# Fitting an antibody to a greasy patch among mixed charges

How does an antibody cover hydrophobic side chains while satisfying the acids and bases beside them? That is the problem at this site on a TonB-dependent receptor plug domain-containing protein from a Gemmatimonadales bacterium.

Target sequence: MRVRAQLAMLAGLLVLSACAASSQAGGPARDRNRITAAEMEAVNARTAMDAVRRLRSSWLRGVGGARPVVYVDNIRMGGLEVLERMAVEDISELRFMSGPDATTRYGTGHMGGAILVSTKR

Starting antibody Fv: VH: QVQLVESGPEMRKPGESLKISCKTSGYNFRYYWIAWVRQLPGKGLQWMGIINPAEGETRYHPSVQGHVTMSTDSSLTTAYLQWSSLKASDTGIYYCARIEFFPSKKQESFSWGQGTLVTVSS VL: DIQLTQSPDSLAVSLGERATINCKSSQSLLNEHNQKNYLAWYQHKSGQPPKLLFFWASIRASGVSDRFSGSGSGTDFTLTIDNLQAEDVALYYCQHYYNQKFNFGQGTKLEIK

The predicted pose of the binder on its target:
């Protein structure tokens, strides 16, 4: 029973991955507000903007004409152009923060949210 | 391959206008801020201001605020520094530079133009 | 704003000897989140644009001789030139780039004794 249940779960996960792979990560393991270094490598992204475009393009839409503010290691760096020049080999992760959450954390001027870049040590 | 080529030397009298240029190539002009840095006689390097070509945002050093205007033309990939009325104290060398505020071995901090000598004398 | 103070203002060093230039920052340039110091060193020779020597305080730029070294953290930084050669005669500047701002130290003139 234990071995068959484990095999069925693995087989079920593989069979369901074609349609439900992204929805099976309904917990922290598939965080839509995070891009890991492994995810960026898997799509062969060169820049942070490449990574966001390929993996999380919805982060770039903005809200009411306002676009995300970019932070690198907790330093406000500017608009989305910052992501065009950040090389992925220097980045450990990217995170998105919604407008309301970014406003709570950083104050006004964050209606389009924030993109948080963490660099490798 | 990144190049910033500044306009040639200028000689002017006090009160005259002047616009100098910084033609860029070898990179995406909209992705990087452009700095203007000057060296006045007997002085060190002094930043004058920075401009973001993507949005037109400018920041001026207080010592030149209201005295100079920075601008860009994205179609010509060119930055400009302009005086409406020069002073003799503006005599010096003016550099443009492409700024990267988060440098790496592949993307160095500043890429510099060759400098423009501006001479303002009666 | 962050001020950078270099010492000495000028120095004369014999060929083959060591030159040492110090830079003090009015505020820490260390970002605790990434452990990087937002400091660069430049060499500036008359008639040429400034040349980058180091960024992040100690990371050597392309084409910079291994006779040069950068060190320090927080508010205190050092540029060292070993085995001084005639081509090293120049002005030397520290420069910060913290918080999308930058400023230069007042410069240090290096001469052959």
């Amino acid at each position: 029973m234990r071995v068959r249940a484990q095999l069925a779960m693995l087989a079920g996960l593989l069979v369901l991955s074609a349609c439900a792979a992204s929805s099976q990560a309904g917990g922290p393991a598939r965080d839509r507000n995070r891009i890991t270094a492994a995810e960026m490598e898997a799509v062969n992204a060169r820049t942070a903007m490449d990574a966001v475009r390929r993996l999380r393009s919805s982060w770039l839409r903005g809200v009411g004409g306002a676009r995300p503010v970019v932070y690198v290691d907790n330093i406000r760096m500017g608009g989305l152009e910052v992501l065009e020049r950040m090389a992925v080999e220097d980045i450990s992760e990217l995170r998105f923060m919604s407008g309301p959450d970014a406003t709570t954390r950083y104050g006004t001027g964050h209606m389009g949210g924030a993109i948080l870049v963490s660099t490798k040590r | 391959q990144v190049q910033l080529v500044e306009s040639g030397p200028e000689m002017r009298k006090p009160g005259e206008s002047l616009k100098i240029s910084c033609k860029t190539s070898g990179y995406n002009f909209r992705y990087y801020w452009i700095a203007w840095v000057r060296q006045l006689p007997g002085k060190g390097l002094q930043w004058m201001g920075i401009i973001n070509p993507a949005e037109g945002e400018t920041r001026y050093h207080p010592s030149v605020q209201g005295h100079v205007t920075m601008s860009t033309d994205s179609s010509l990939t060119t930055a400009y520094l302009q005086w409406s009325s020069l002073k003799a104290s503006d005599t010096g060398i003016y550099y443009c530079a492409r700024i990267e505020f988060f440098p790496s071995k592949k993307q160095e901090s500043f890429s510099w133009g060759q400098g423009t000598l501006v001479t303002v004398s009666s | 704003d962050i001020q950078l103070t270099q010492s000495p203002d000028s120095l004369a060093v014999s060929l083959g000897e060591r030159a040492t230039i110090n830079c003090k920052s009015s505020q820490s340039l260390l970002n605790e989140h990434n452990q990087k110091n937002y400091l660069a060193w430049y060499q500036h020779k008359s008639g040429q644009p400034p040349k980058l020597l180091f960024f992040w305080a100690s990371i050597r730029a392309s084409g910079v001789s291994d006779r040069f070294s950068g060190s320090g953290s927080g508010t205190d930084f050092t540029l060292t030139i070993d085995n001084l050669q005639a081509e090293d005669v120049a002005l030397y500047y520290c420069q910060h780039y913290y918080n999308q701002k930058f400023n230069f130290g007042q410069g240090t003139k290096l001469e052959i004794k």

Every structure and binding verdict here comes from prediction rather than measurement. Numbering is sequential along each chain, and the parent sequence is always the best design so far.

At the start, heavy-chain loops face the target helix bearing Glu81, Glu84 and Arg85, while light-chain loops meet target Asp73, Asn74, Ile75 and Met77.

## 1. Light-chain His33→Asn

Problem: Does His33→Asn leave the antibody binding better or worse?

Solution: Worse, by prediction. In CDR-L1, the histidine rests against target Asp73 and Asn74. The mutant has no reliable pose, so its contacts are unknown.

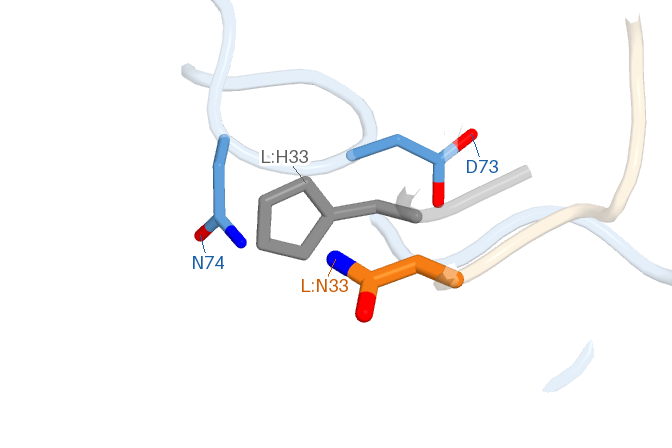
Light-chain His33→Asn near target Asp73 and Asn74, with the old side chain gray, the new one orange and target residues blue. Each close-up shows one of several predicted models, with close polar atoms joined by dashes; some don't hold up in repeat predictions, and the text doesn't count them.

## 2. Heavy-chain Tyr31→Trp

Problem: Does Tyr31→Trp weaken or strengthen binding?

Solution: It weakens predicted binding. This CDR-H1 tyrosine hydrogen-bonds to target Glu84 and makes a backbone hydrogen bond with Arg85. Tryptophan yields no convincing complex, perhaps because its larger ring fits poorly against the helix.

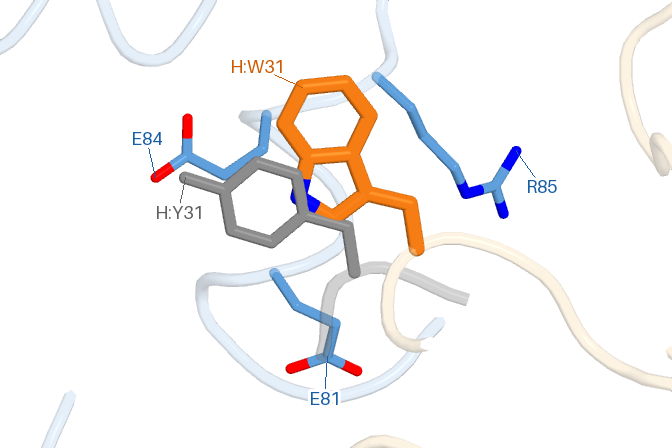
Heavy-chain Tyr31→Trp with target Glu81, Glu84 and Arg85.

## 3. Heavy-chain Arg30→Asn/Glu100→Ala

Problem: Is Arg30→Asn/Glu100→Ala a gain or a loss?

Solution: Seemingly a large loss, with no dependable pose predicted. Heavy-chain Arg30 only grazes target Glu81, but Glu100 in CDR-H3 forms a salt bridge with target Arg85. Removing that acid is a plausible cause, though the mutations are not separated.

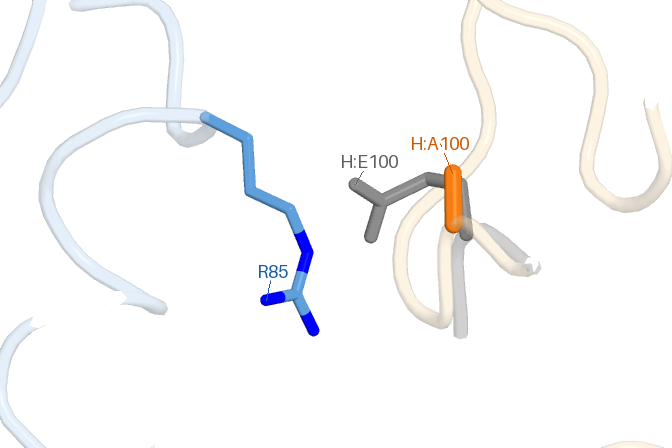
Heavy-chain Glu100→Ala, overlaid on the earlier pose beside target Arg85.

## 4. Light-chain Gln100→Tyr

Problem: What does Gln100→Tyr do to affinity?

Solution: It sharply lowers predicted affinity. The CDR-L3 glutamine touches target Met77 and hydrogen-bonds to its backbone. The mutant cannot be placed with confidence, and a rigid ring may suit this strand less than a flexible polar side chain.

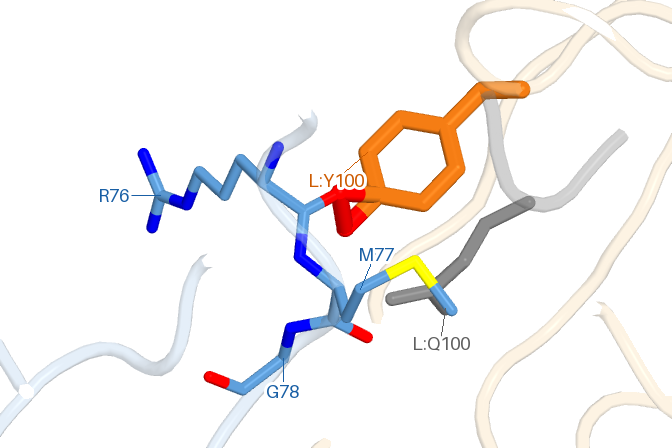
Light-chain Gln100→Tyr with target Arg76, Met77 and Gly78.

## 5. Heavy-chain Asn52→Tyr

Problem: How does Asn52→Tyr affect complex formation?

Solution: Complex formation is predicted to be disfavoured. The small CDR-H2 amide hydrogen-bonds to target Glu81. Tyrosine may be too long to do likewise, though there is no trustworthy pose to check.

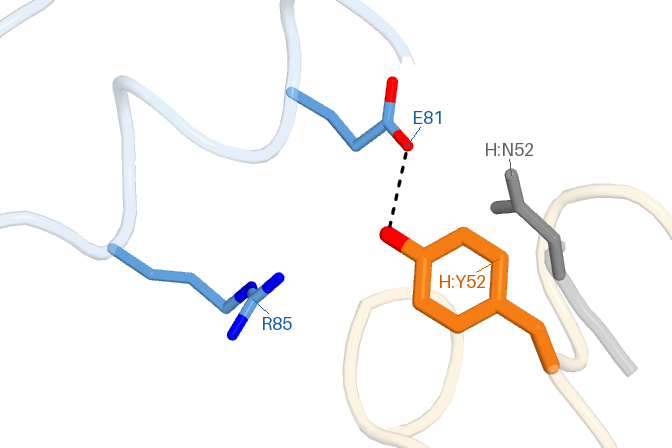
Heavy-chain Asn52→Tyr with target Glu81 and Arg85.

## 6. Heavy-chain Tyr31→His

Problem: Does Tyr31→His bind better or worse than the parent sequence?

Solution: Neither; predicted binding looks about equal. Histidine loses the hydrogen bond to target Glu84 but still lies against it and keeps the backbone bond with Arg85. A modest ring may matter more than the hydroxyl. The starting design remains the parent sequence.

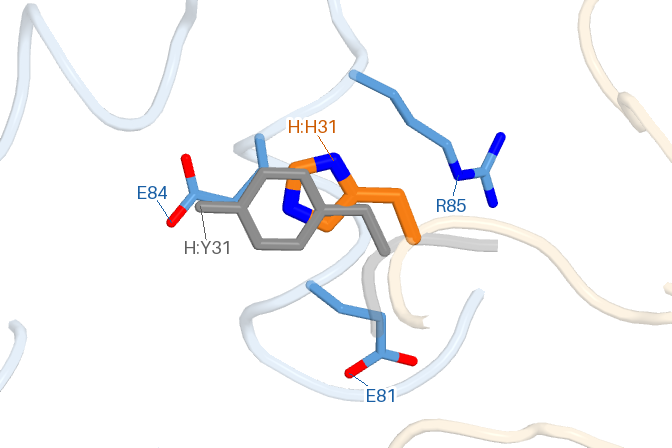
Heavy-chain Tyr31→His with target Glu81, Glu84 and Arg85.

## 7. Light-chain Tyr38→Leu

Problem: Does Tyr38→Leu weaken or strengthen binding?

Solution: It strengthens predicted binding and enters the parent sequence. The CDR-L1 tyrosine presses on target Ile75, which leucine only brushes.

Elsewhere, heavy-chain Arg30 gains a salt bridge to target Glu84, heavy-chain Tyr31 settles against Arg85, and heavy-chain Trp33 hydrogen-bonds to the Met77 backbone. Light-chain Gln100 leaves target Met77, and heavy-chain Lys106 loses its bridge to target Glu89. The smaller side chain may let the interface reseat.

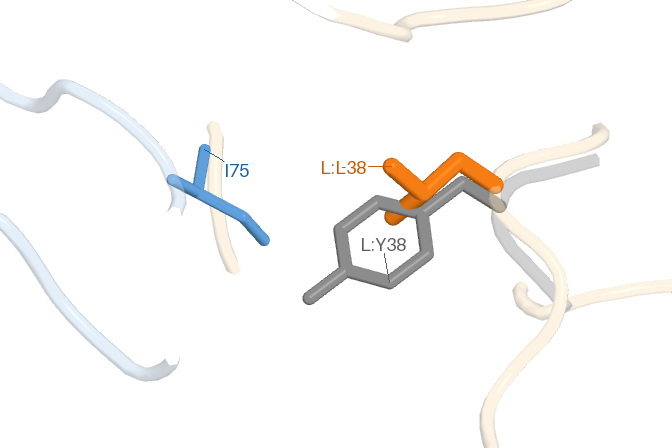
Light-chain Tyr38→Leu beside target Ile75, with the old binder overlaid on the new pose.

## 8. Heavy-chain Arg30→Lys/light-chain Gln100→Arg

Problem: Is this pair a gain or a loss for binding?

Solution: A large predicted loss. Heavy-chain Lys30 gives up the bridge to target Glu84 and just skims Glu81. Light-chain Arg100 puts positive charge beside target Arg76, where glutamine had packed. Heavy-chain Tyr31 also loses its hydrogen bond to target Glu84, and heavy-chain Glu57 its salt bridge to target Arg76. Repulsion probably contributes, but neither mutation is isolated.

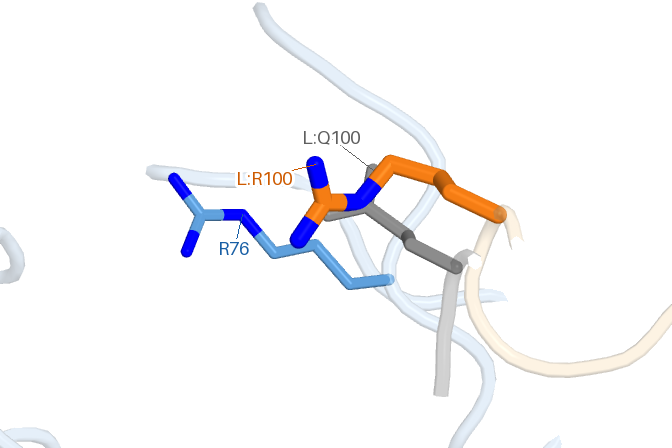
Light-chain Gln100→Arg beside target Arg76.

## 9. Light-chain Gln100→Glu

Problem: What does Gln100→Glu do to affinity?

Solution: It leaves predicted affinity about unchanged, so glutamine stays. Glutamate keeps the contact with target Arg76 and adds a hydrogen bond to its backbone. Heavy-chain Arg30 loses its bridge to target Glu84, possibly cancelling any benefit.

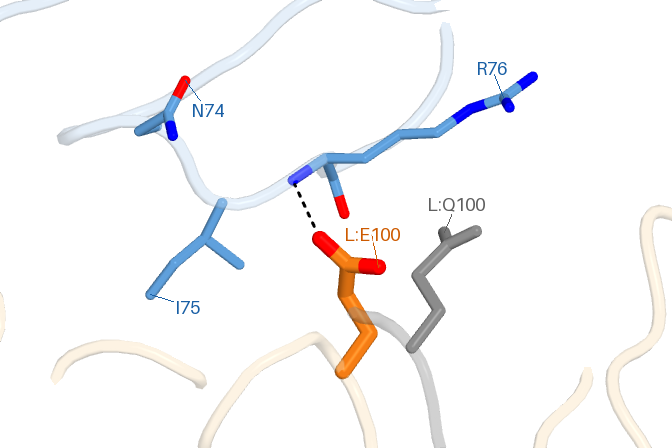
Light-chain Gln100→Glu with target Asn74, Ile75 and Arg76.

## 10. Heavy-chain Trp33→Leu/light-chain Gln100→Trp

Problem: How does this pair affect complex formation?

Solution: It is predicted to be strongly disfavoured, and no credible pose emerges. Leucine lacks the ring NH with which heavy-chain Trp33 can bond to the target Met77 backbone, while light-chain Trp100 may crowd target Arg76, the glutamine's neighbour. Either could be responsible.

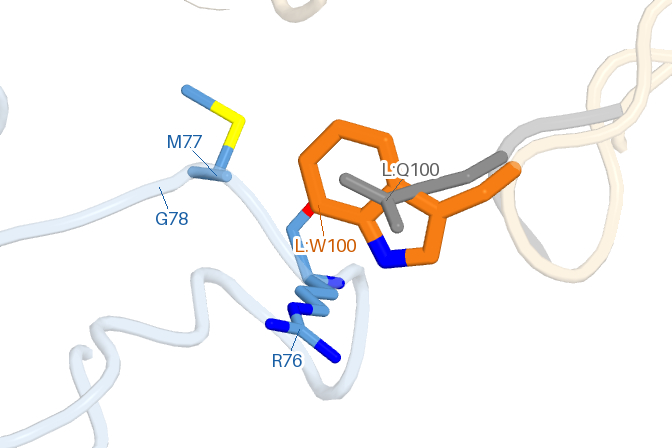
Light-chain Gln100→Trp, overlaid on the earlier pose with target Arg76, Met77 and Gly78.

## 11. Heavy-chain Glu100→Tyr

Problem: Does Glu100→Tyr leave binding better or worse?

Solution: Worse, as modelled. The salt bridge to target Arg85 disappears, and tyrosine meets target Asp90 in a different pose. Together with design 3, this suggests the acid helps anchor the antibody.

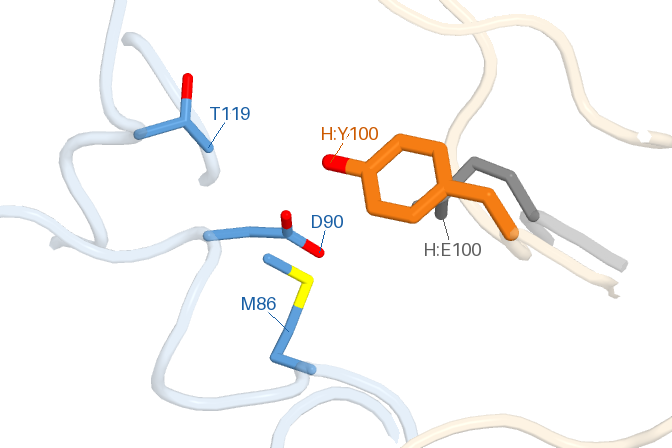
Heavy-chain Glu100→Tyr with target Met86, Asp90 and Thr119, the old binder overlaid on the new pose.

## 12. Heavy-chain Phe101→Met/light-chain His33→Asn

Problem: Do these mutations weaken or strengthen binding?

Solution: They strengthen predicted binding, and both carry forward. Heavy-chain Met101 touches target Met77 as phenylalanine did, and light-chain Asn33 keeps histidine's contacts with target Asp73 and Asn74, so contacts do not explain the gain. His33→Asn alone fares worse in design 1, but that parent sequence differs, so methionine cannot take sole credit.

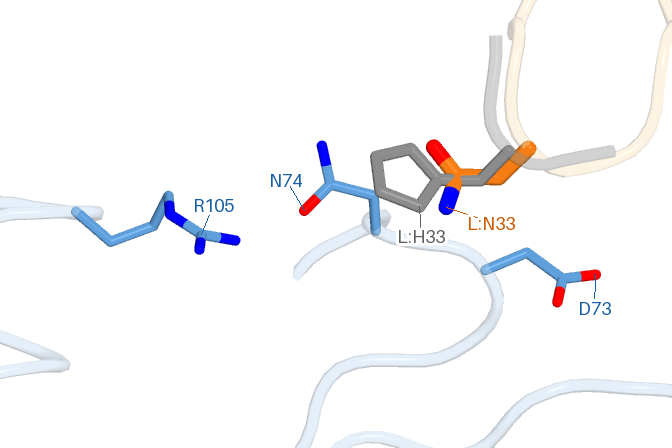
Light-chain His33→Asn with target Asp73, Asn74 and Arg105.

## 13. Heavy-chain Phe102→Leu

Problem: Is Phe102→Leu a gain or a loss?

Solution: A predicted gain, giving a new parent sequence. The CDR-H3 phenylalanine covers target Val72, Asp73, Ile75, Met77 and Thr119. Leucine keeps Met77 and turns toward Arg85 and Met86, while heavy-chain Pro103 and Ser104 pick up target Val72 and Asp90, respectively. A smaller hydrophobe apparently lets more of the loop settle.

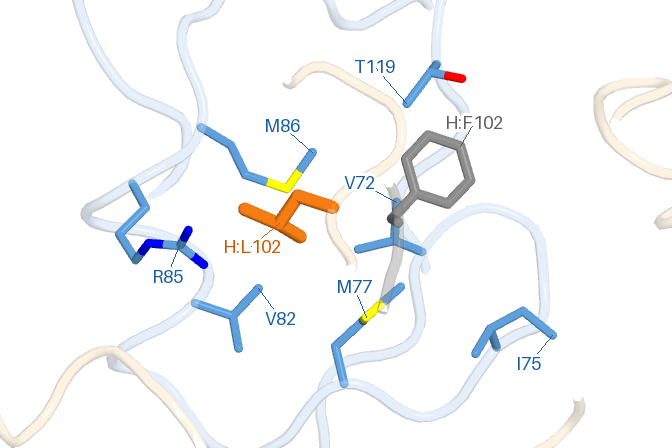
Heavy-chain Phe102→Leu with target Val72, Ile75, Met77, Arg85 and Met86.

## 14. Heavy-chain Leu102→Ile/light-chain Asn34→Phe

Problem: What does this pair do to affinity?

Solution: It greatly lowers predicted affinity. Heavy-chain Ile102 trades target Arg85 and Met86 for Val72 and Ile75, and the new contacts of heavy-chain Pro103 and Ser104 vanish. Light-chain Phe34 touches target Asp73 and Ile75 but loses asparagine's hydrogen bond to Asp73. Both altered branching and the missing bond could contribute.

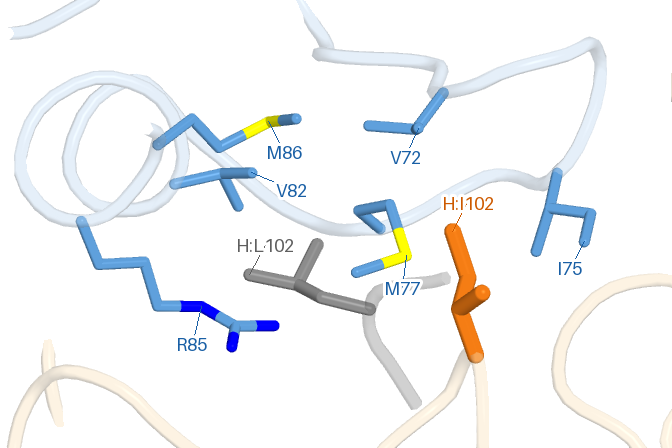
Heavy-chain Leu102→Ile with target Val72, Ile75, Met77, Arg85 and Met86.

## 15. Heavy-chain Tyr32→Asp

Problem: How does Tyr32→Asp affect complex formation?

Solution: It is predicted to be disfavoured. The CDR-H1 tyrosine lies against target Arg85 and hydrogen-bonds to it, whereas aspartate forms a salt bridge. Light-chain Asn33 gains contact with target Asn74, but heavy-chain Leu102 leaves target Arg85 and Met86, and heavy-chain Pro103 leaves Val72. The charge pair seemingly cannot repay the lost packing.

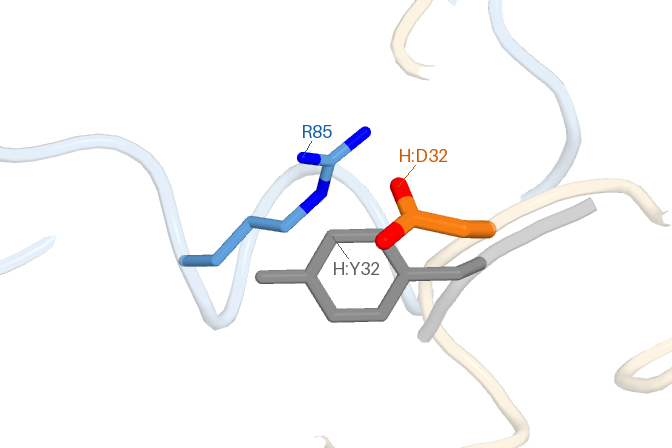
Heavy-chain Tyr32→Asp beside target Arg85.

## 16. Heavy-chain Lys105→Gln

Problem: Does Lys105→Gln bind better or worse than the parent sequence?

Solution: Worse, by prediction. The CDR-H3 lysine scarcely reaches target Arg85, glutamine makes no consistent contact, and heavy-chain Trp33 gains packing against target Met77. These contacts leave the decline unexplained.

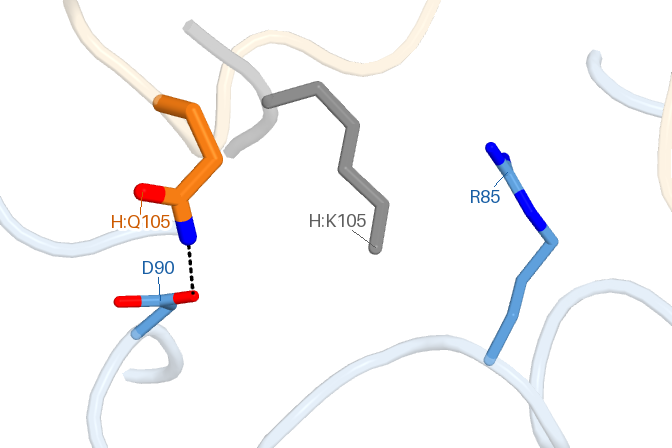
Heavy-chain Lys105→Gln with target Arg85 and Asp90.

## What this target wants

Design 13 is the overall best, combining heavy-chain Phe101→Met/Phe102→Leu with light-chain His33→Asn/Tyr38→Leu. Its interface is confidently modelled, and its predicted binding is far better than the starting design's.

Final sequence: VH: QVQLVESGPEMRKPGESLKISCKTSGYNFRYYWIAWVRQLPGKGLQWMGIINPAEGETRYHPSVQGHVTMSTDSSLTTAYLQWSSLKASDTGIYYCARIEMLPSKKQESFSWGQGTLVTVSS VL: DIQLTQSPDSLAVSLGERATINCKSSQSLLNENNQKNLLAWYQHKSGQPPKLLFFWASIRASGVSDRFSGSGSGTDFTLTIDNLQAEDVALYYCQHYYNQKFNFGQGTKLEIK

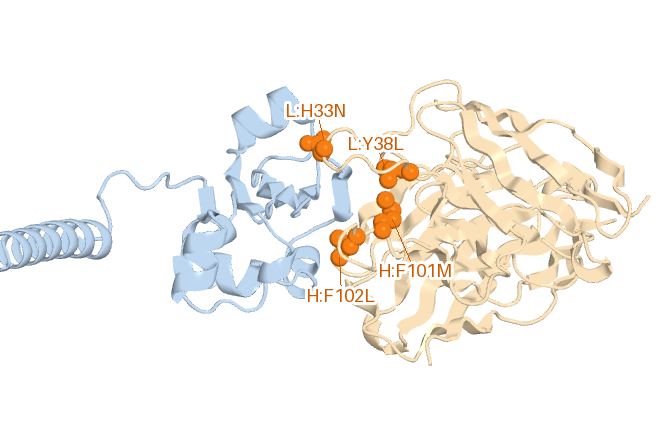
The final complex, with the target pale blue, the binder pale orange and side chains that differ from the start as orange spheres.

Along the target helix, the predictions favour complementary charges backed by packing. Heavy-chain Glu100 and Tyr32 hold target Arg85, heavy-chain Arg30 and Tyr31 meet Glu84, and the small amide of heavy-chain Asn52 bonds to Glu81. Histidine is also tolerated at heavy-chain 31.

Over the hydrophobic patch, they favour nonaromatic side chains at light-chain 38, where leucine meets target Ile75, and at heavy-chain 102, where leucine joins Met101 against target Met77. Polar partners complete the interface: heavy-chain Trp33 for the target Met77 backbone, light-chain Asn34 for target Asp73, and heavy-chain Glu57 plus glutamine or glutamate at light-chain 100 for target Arg76.

The predictions argue against extra bulk at heavy-chain 31 and 52, aromatics and probably positive charge at light-chain 100, replacing heavy-chain Glu100 or Lys105, and trading the ring of heavy-chain Tyr32 for a salt bridge.